The target was heptaprenylglyceryl phosphate synthase, an enzyme of ether lipid synthesis. The site was a patch of helices and neighbouring loops, with exposed hydrophobic side chains bordered by charged ones, and the binder was a nanobody.

Target sequence: MLYNRKAWKHVFKLDPAKSLTSDQIREVCQSGTDAIVVGGTDNVTLEGVINLLSQIRMYSIPCVLEVSTVDAITPGFDFYDIPIVLNSQEKKWVLDAQHQAIKQFGPMIDWSELTTEGYVILNPEAKAYQLTNCYLPDREDVIAYAQMAEQMFNLPILYLEYSGTYGDPELVRQVKQHLNKTQLVYGGGITTLEQAKEMAQYADTIVVGNSLYDNFAESIETVHVKK

Starting nanobody sequence: EVQLVESGGGLVQPGRSLTLSCAASGFTLGLSFIGWYRQAPGKQRELVAAIIYDRPFYADSVKGRFTISRDNAKNSIYLQMNSLRPEDTALYYCAALPYNSPDKRFYWGQGTQVTVSS

Folding the sequences together gives this model.
Amino acid sequence: MLYNRKAWKHVFKLDPAKSLTSDQIREVCQSGTDAIVVGGTDNVTLEGVINLLSQIRMYSIPCVLEVSTVDAITPGFDFYDIPIVLNSQEKKWVLDAQHQAIKQFGPMIDWSELTTEGYVILNPEAKAYQLTNCYLPDREDVIAYAQMAEQMFNLPILYLEYSGTYGDPELVRQVKQHLNKTQLVYGGGITTLEQAKEMAQYADTIVVGNSLYDNFAESIETVHVKK
Amino acid sequence: EVQLVESGGGLVQPGRSLTLSCAASGFTLGLSFIGWYRQAPGKQRELVAAIIYDRPFYADSVKGRFTISRDNAKNSIYLQMNSLRPEDTALYYCAALPYNSPDKRFYWGQGTQVTVSS
Repeated sequence: MLYNRKAWKHVFKLDPAKSLTSDQIREVCQSGTDAIVVGGTDNVTLEGVINLLSQIRMYSIPCVLEVSTVDAITPGFDFYDIPIVLNSQEKKWVLDAQHQAIKQFGPMIDWSELTTEGYVILNPEAKAYQLTNCYLPDREDVIAYAQMAEQMFNLPILYLEYSGTYGDPELVRQVKQHLNKTQLVYGGGITTLEQAKEMAQYADTIVVGNSLYDNFAESIETVHVKK
Repeated sequence: EVQLVESGGGLVQPGRSLTLSCAASGFTLGLSFIGWYRQAPGKQRELVAAIIYDRPFYADSVKGRFTISRDNAKNSIYLQMNSLRPEDTALYYCAALPYNSPDKRFYWGQGTQVTVSS
């Protein structure tokens, strides 16, 4: 494996359906972040993914596709992250979408590049939460999902997703206490370096995404959590 | 090392056709991605058409007007551009990704200019 993802502390997530200038993409790729994740919930198209990827590939940085639809998968990523939405009430988002995608496209997949993510979506106002028909787990539910992810499913990643809302650092801390092998990833609502540092105390990896489109200059500074 | 050489650009009137060619060399296991991008002045480079694994893809702006094709014996790809419009004016680049590329680097040609004007 070319990259040690467990060493990644900070990543930027770029949405192929949203616009950054070529200079902004250069700044993100050269910021010192550990990797770029390409992904989004709405209007993710193959054209958008390929256009963004080709710009990122001008720079020497690991690049991940967070797969939301099979229609937007292209070669050229170091990893393909496959979400399993653990708190979804629909079997589709836990098993069926992945099953059908593998049935249809399995021969084209380089399995060494796939990584499974156990998602827990913790923001009821997020489009992803609503699209996947989640319920809002309490603290004990989230801890049980973490134990299930690591001990029952042997998932490499547990991802606590708050989307555009800053989450609860105490919950992230408690979840981390129950993980020894599974990488804990936190995403959502990080807009400042102070918030990045707070979540990075507990999460192994923090993801900064939406704030790049709202306040690019302050968001880019979150990379300094890696000091 | 992969090398790409584009040809076939030029000045054409609106409504006319043009064929771009891209000769590819320097790979051993084939190309998982090969395609055409364009960049108009003041705009970002954008995908126009591609062959991804073995399937063609077209950007919405050119669908129905442009056709990508491949000649595996010559290691060449072609972009047939019909019903050209002034907004198709751009520098057109061929891009490729070889199979089994550890660094996932895209390779680019130098570009060929297409100008559509009266």

Residues are numbered sequentially along each chain, without an antibody numbering scheme. All structures and outcomes here were predicted by computation, and none was tested in the laboratory.

In the starting model, the binder's CDR2 residues I52 and F57 lay against target L46, while its F33 and framework L47 covered target I50. Binder S32, I52, Y53 and L97 gathered around the target's loop residue P75. In CDR3, F106 rested on target L53 and R57, and K104 formed a salt bridge with target E113. This sequence was the initial working design.

The first design changed Y to F at position 53, F to Y at position 57 and K to Y at position 104. Predicted binding was greatly reduced, and the nanobody could not be placed reliably. Binder K104 had lain along target G76, F77 and D78 while pairing with E113. Tyrosine cannot supply that positive charge, a plausible cost, although the two CDR2 substitutions may have contributed.

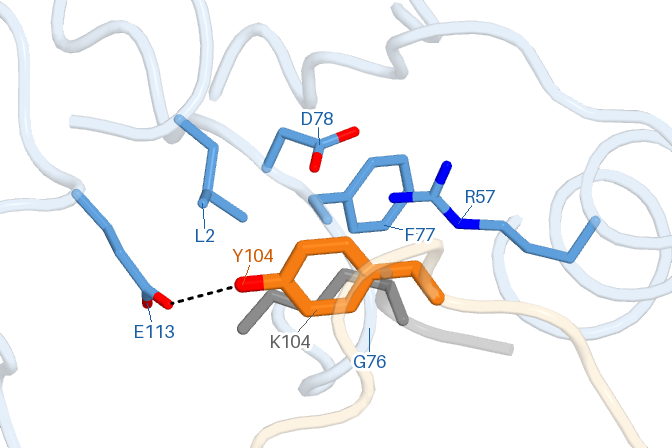
K to Y at position 104 is shown near target R57, D78 and E113, with the old side chain gray, the new one orange and target residues blue. The close-ups each come from a single predicted structure, whose polar contacts are dashed; the text follows the consensus of the predictions, so the two can differ.

Changing Y to N at position 53, L to D at position 97 and P to S at position 102 was predicted to impair binding severely. No dependable complex emerged. Binder Y53 had touched target P75 and M108, and binder L97 had also met that proline, so polar replacements may have suited this nonpolar patch poorly.

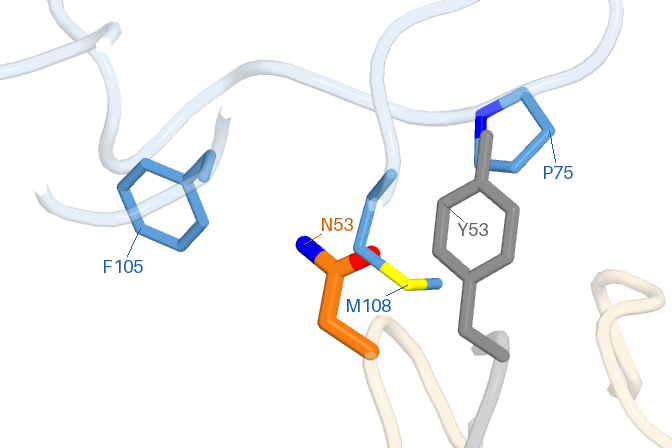
Y to N at position 53 is shown beside target P75, F105 and M108.

The next design combined S to I at position 32, Y to F at position 53 and K to E at position 104. It was expected to reduce affinity sharply, and its binding orientation was uncertain. Glutamate reversed the charge facing target E113 and D78, making repulsion a reasonable suspect, though both other substitutions altered contacts of target P75.

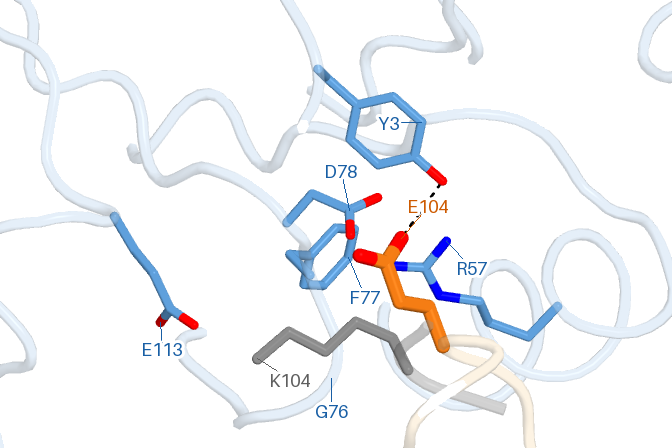
K to E at position 104 appears with target R57, D78 and E113.

With A to P at position 59, D to T at position 103 and F to P at position 106, predicted binding was greatly improved. In CDR2, P59 settled against target E47, which alanine had only grazed. Binder P106 kept target R57 but gave up L53, and framework Y37 gained contact with target I50. Binder T103 made little contact, though removing a negative charge near target D78 may have helped, as may the rigidity of the prolines. All three substitutions entered the working design.

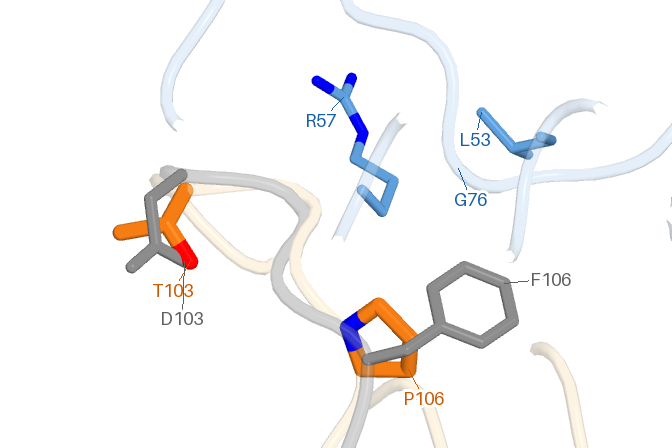
F to P at position 106 and D to T at position 103 are shown with target L53, R57 and G76.

Substituting S to L at position 32, F to R at position 57 and L to T at position 97 was predicted to impair binding strongly. Binder positions 32, 52 and 97 all lost target P75, and the new arginine kept target L46 without pairing with E47. Uncovering the proline probably contributed.

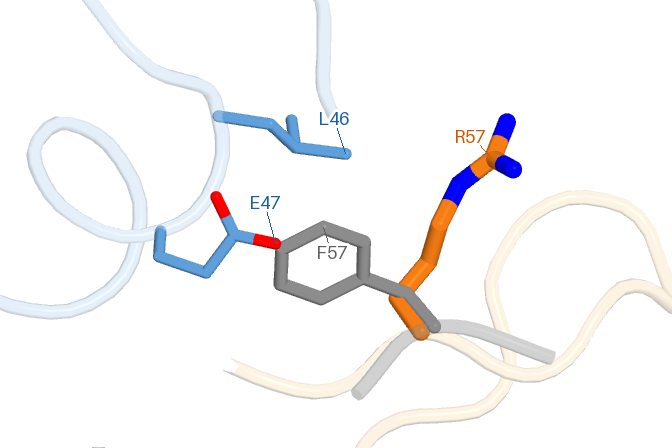
F to R at position 57 is drawn beside target L46 and E47.

Another design carried S to M at position 32, P to H at position 59 and R to Y at position 105. Predicted binding was much reduced, with no trustworthy placement. In CDR3, R105 had hydrogen bonded to the backbone of target R57 and M58, an arrangement tyrosine would struggle to copy. The accompanying substitutions disturbed partners of target P75 and E47, so the cause remained open.

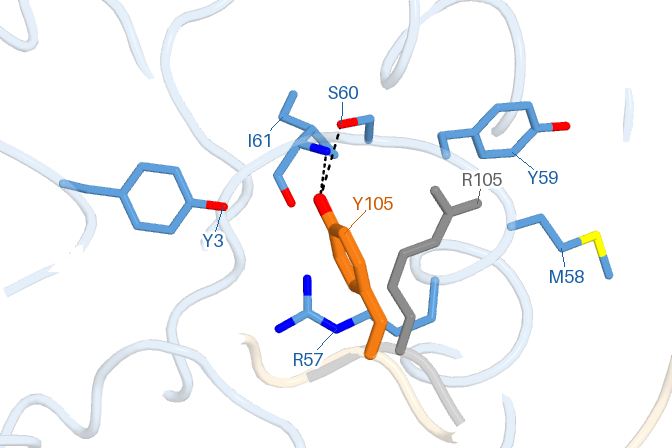
R to Y at position 105 is shown near target R57, M58, Y59 and S60.

Together, F to V at position 57, P to A at position 59 and K to R at position 104 were expected to reduce affinity substantially. Binder R104 preserved the salt bridge to target E113 but lost F77 and D78. Both CDR2 replacements drew back from target E47, while binder D60 gained a backbone hydrogen bond to it that brought two negative charges close. Keeping the salt bridge was apparently not enough.

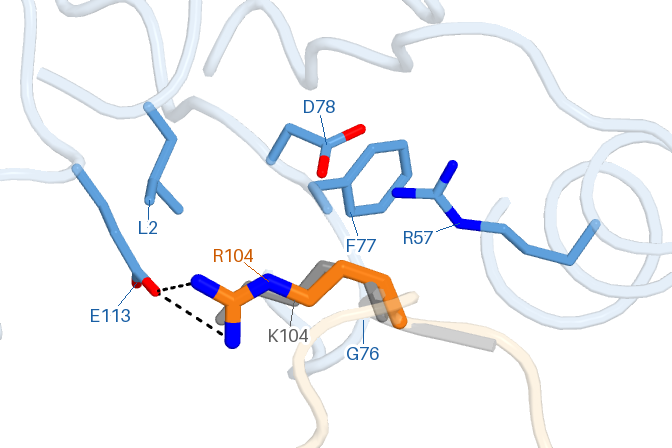
K to R at position 104 appears among target R57, G76, F77, D78 and E113.

A design with F to W at position 33, Y to V at position 53 and R to V at position 105 was predicted to impair binding greatly. Its interface could not be modelled reliably. Tryptophan may have crowded target I50, while the valines offered less surface to target P75 and no side-chain hydrogen bonds to the target backbone at R57 and M58.

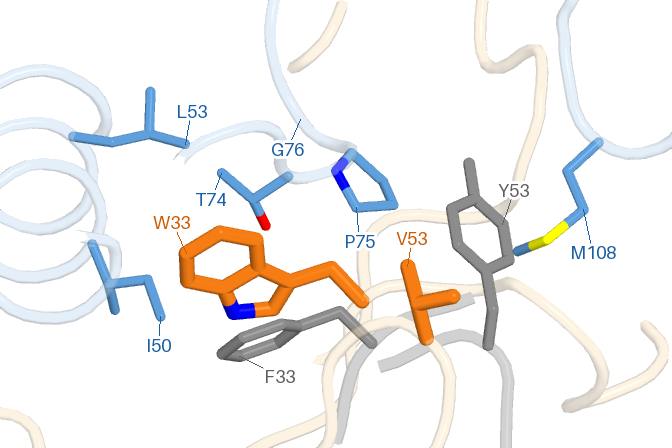
F to W at position 33 and Y to V at position 53 are shown with target I50, L53, P75 and M108.

Pairing F to A at position 57 with P to F at position 106 left predicted binding markedly reduced. Binder F106 spread over target L53, S54 and R57, binder A57 still met target L46 and E47, and CDR2 gained contacts with target V70 and T74. However, binder S32, Y37 and P59 lost their packing against target P75, I50 and E47, respectively. These mixed changes did not clearly explain so large a drop.

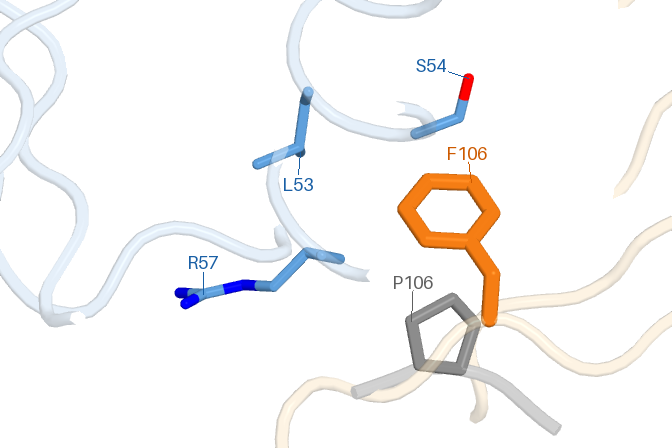
P to F at position 106 is drawn against target L53, S54 and R57.

The combination of S to A at position 32, P to A at position 59 and P to F at position 106 was expected to reduce affinity. Binder A32 kept target P75, and the phenylalanine regained target L53. Contact with target E47 thinned, however, binder Y37 left target I50, and binder K104 lost its backbone hydrogen bond to target R57. Those losses may have outweighed the added aromatic surface.

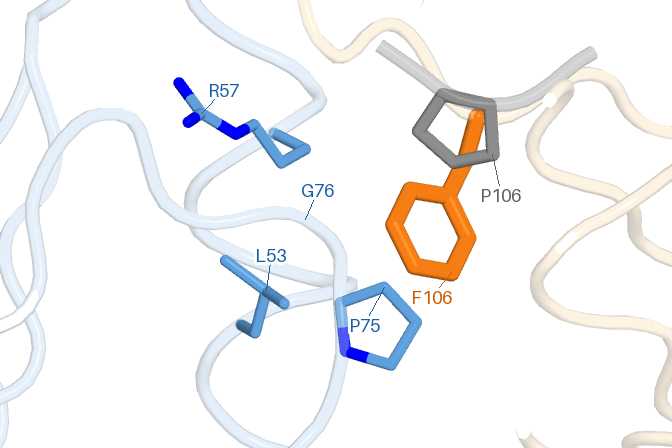
P to F at position 106 appears with target L53, R57, P75 and G76.

Within CDR3, P to A at position 102, K to V at position 104 and R to L at position 105 were predicted to impair binding severely. No reliable bound arrangement was found. Binder P102 had hardly touched the target, so the likelier cause was removal of the two basic side chains that had engaged target E113 and the backbone of target R57 and M58.

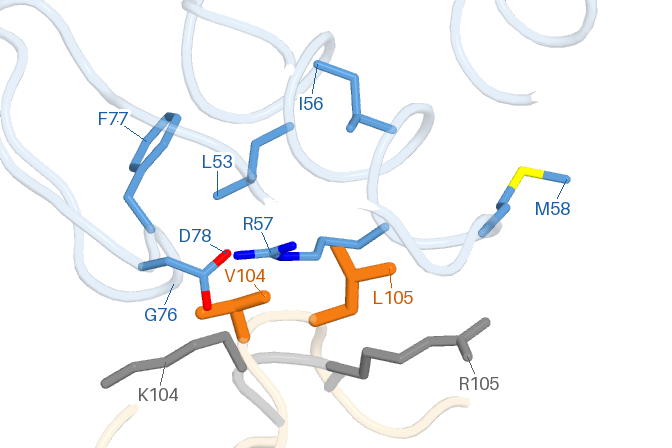
K to V at position 104 and R to L at position 105 are overlaid on the earlier design's pose, near target R57, M58, F77 and D78.

The next design changed F to I at position 33, F to A at position 57 and P to F at position 106, and was expected to enhance affinity. In CDR1, I33 touched both target I50 and P75, where phenylalanine had reached only I50, while binder S32 and Y53 let go of the proline. Binder F106 covered target L53, S54 and R57, and framework Y37 and Q44 gained hydrogen bonds to target S54 and the S22 backbone, respectively. The same substitutions at 57 and 106 had fared very poorly on their own, so isoleucine made the difference in this background. Its compact, branched shape probably fitted better between helix and loop. This became the working design.

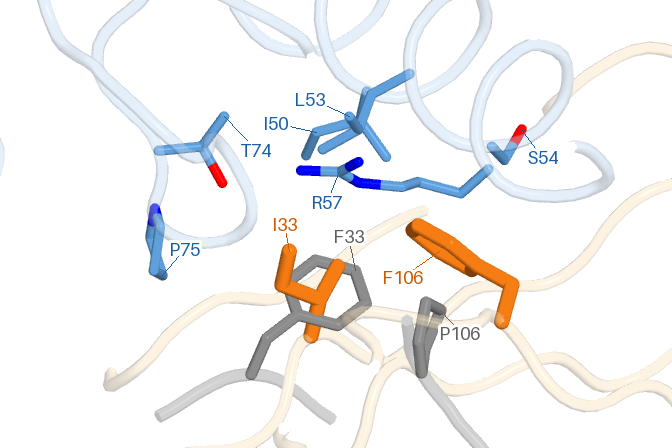
F to I at position 33 and P to F at position 106 are shown with target I50, L53, S54, R57 and P75.

After R to K at position 55 and F to Y at position 106, predicted binding was sharply reduced. In CDR2, R55 had hydrogen bonded to the backbone of target D71 and I73, whereas lysine, lacking the broad guanidinium group, kept only the contact with target L46. Binder Y106 lost target L53, perhaps because its hydroxyl was hard to accommodate. Binder I33 also left target I50, and binder Y37 lost its hydrogen bond to target S54.

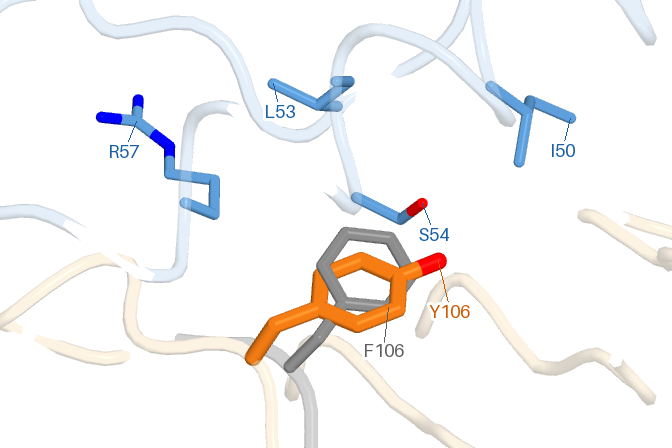
F to Y at position 106 is drawn near target I50, L53, S54 and R57.

Changing I to W at position 33 and A to N at position 57 was expected to reduce affinity greatly, and gave no credible complex. Tryptophan may again have been too bulky for the space between target I50 and P75, while asparagine would have put a polar amide beside target L46.

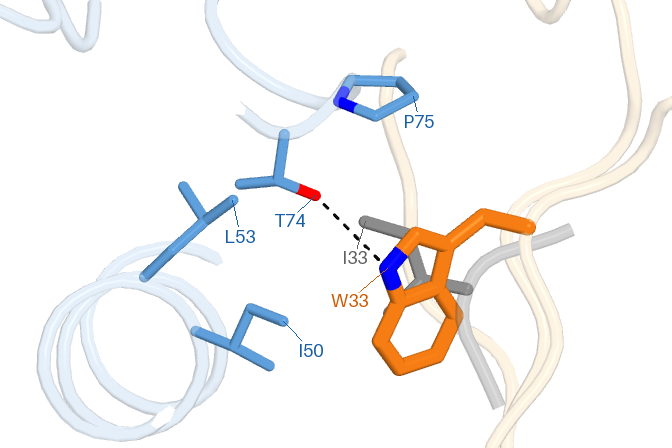
I to W at position 33 appears among target I50, L53, T74 and P75.

A design with P to A at position 59 and L to N at position 97 was predicted to improve binding. Position 59 only brushed target E47 before and after, and binder N97 touched target G76 more lightly than leucine had. Elsewhere in CDR3, Y99 gained target P75, while binder K104 lost target F77 and D78. A shift of the loop may have helped, since the substituted residues' own contacts did not explain the gain. Both substitutions joined the working design.

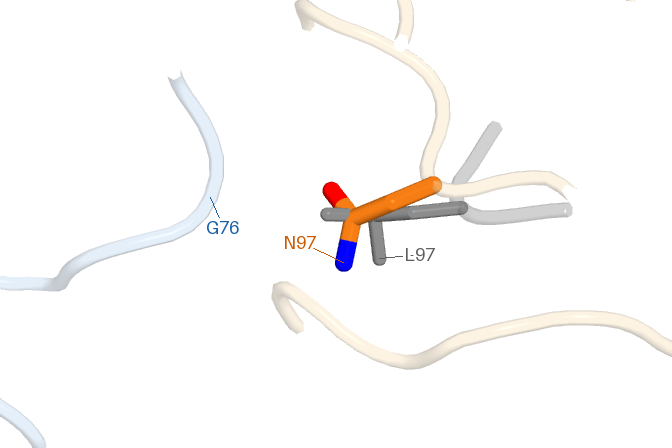
L to N at position 97 is shown beside target G76.

With A to L at position 57 and Y to N at position 58, predicted binding was greatly reduced. Leucine met target L46 and E47 as alanine had, and position 58 stayed peripheral. New contacts formed with target T21 and P75, but binder I33 lost target I50, binder Y37 lost its hydrogen bond to target S54, and binder L47 no longer packed against target N51. The substitutions may have tilted the nanobody away from that helix.

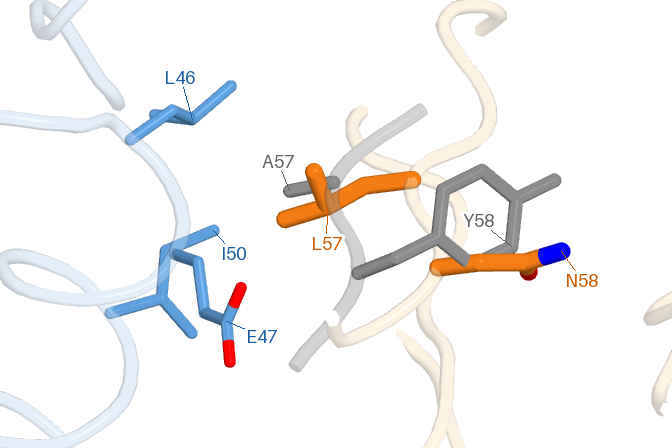
A to L at position 57 and Y to N at position 58 are drawn with target L46, E47 and I50.

The best design overall was the working design that had gained N97, and its predicted binding was greatly improved over the start, with a confidently modelled interface. It carried F to I at position 33, F to A at position 57, L to N at position 97 and D to T at position 103. Positions 59 and 106 had returned to their starting residues.

Final sequence: EVQLVESGGGLVQPGRSLTLSCAASGFTLGLSIIGWYRQAPGKQRELVAAIIYDRPAYADSVKGRFTISRDNAKNSIYLQMNSLRPEDTALYYCAANPYNSPTKRFYWGQGTQVTVSS

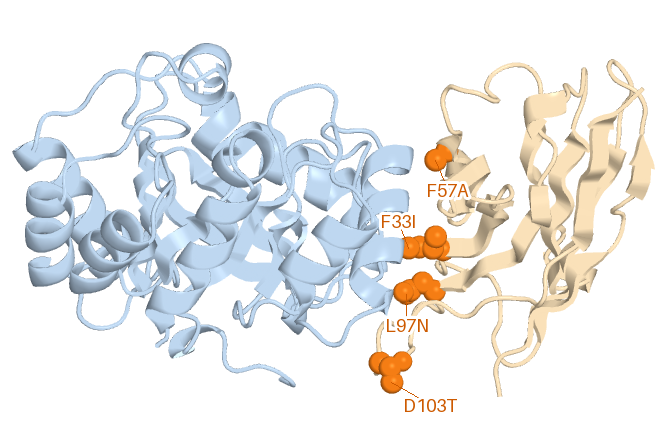
The whole final complex is shown with the target pale blue, the binder pale orange and the side chains that differ from the start as orange spheres.

The predictions favored close nonpolar coverage of target L46, I50 and P75, ringed by polar anchors. The clearest preference was for isoleucine over phenylalanine at binder position 33, with binder L47, I52 and Y99 completing that coverage. Alongside this isoleucine, a small alanine suited position 57, and phenylalanine at 106 spanned target L53, S54 and R57. The favored anchors were arginine at 55 for the target's loop backbone, lysine at 104 for target E113, and framework Y37 and Q44 for target S54 and S22. Neutral polar residues at 97 and 103 accompanied gains but were never tested alone. The predictions argued against tryptophan at 33, tyrosine at 106, acidic residues at 97 or 104, and replacing binder R55, K104 or R105, even with the charge preserved at 55 or 104, although each of these cautions came from designs carrying several substitutions.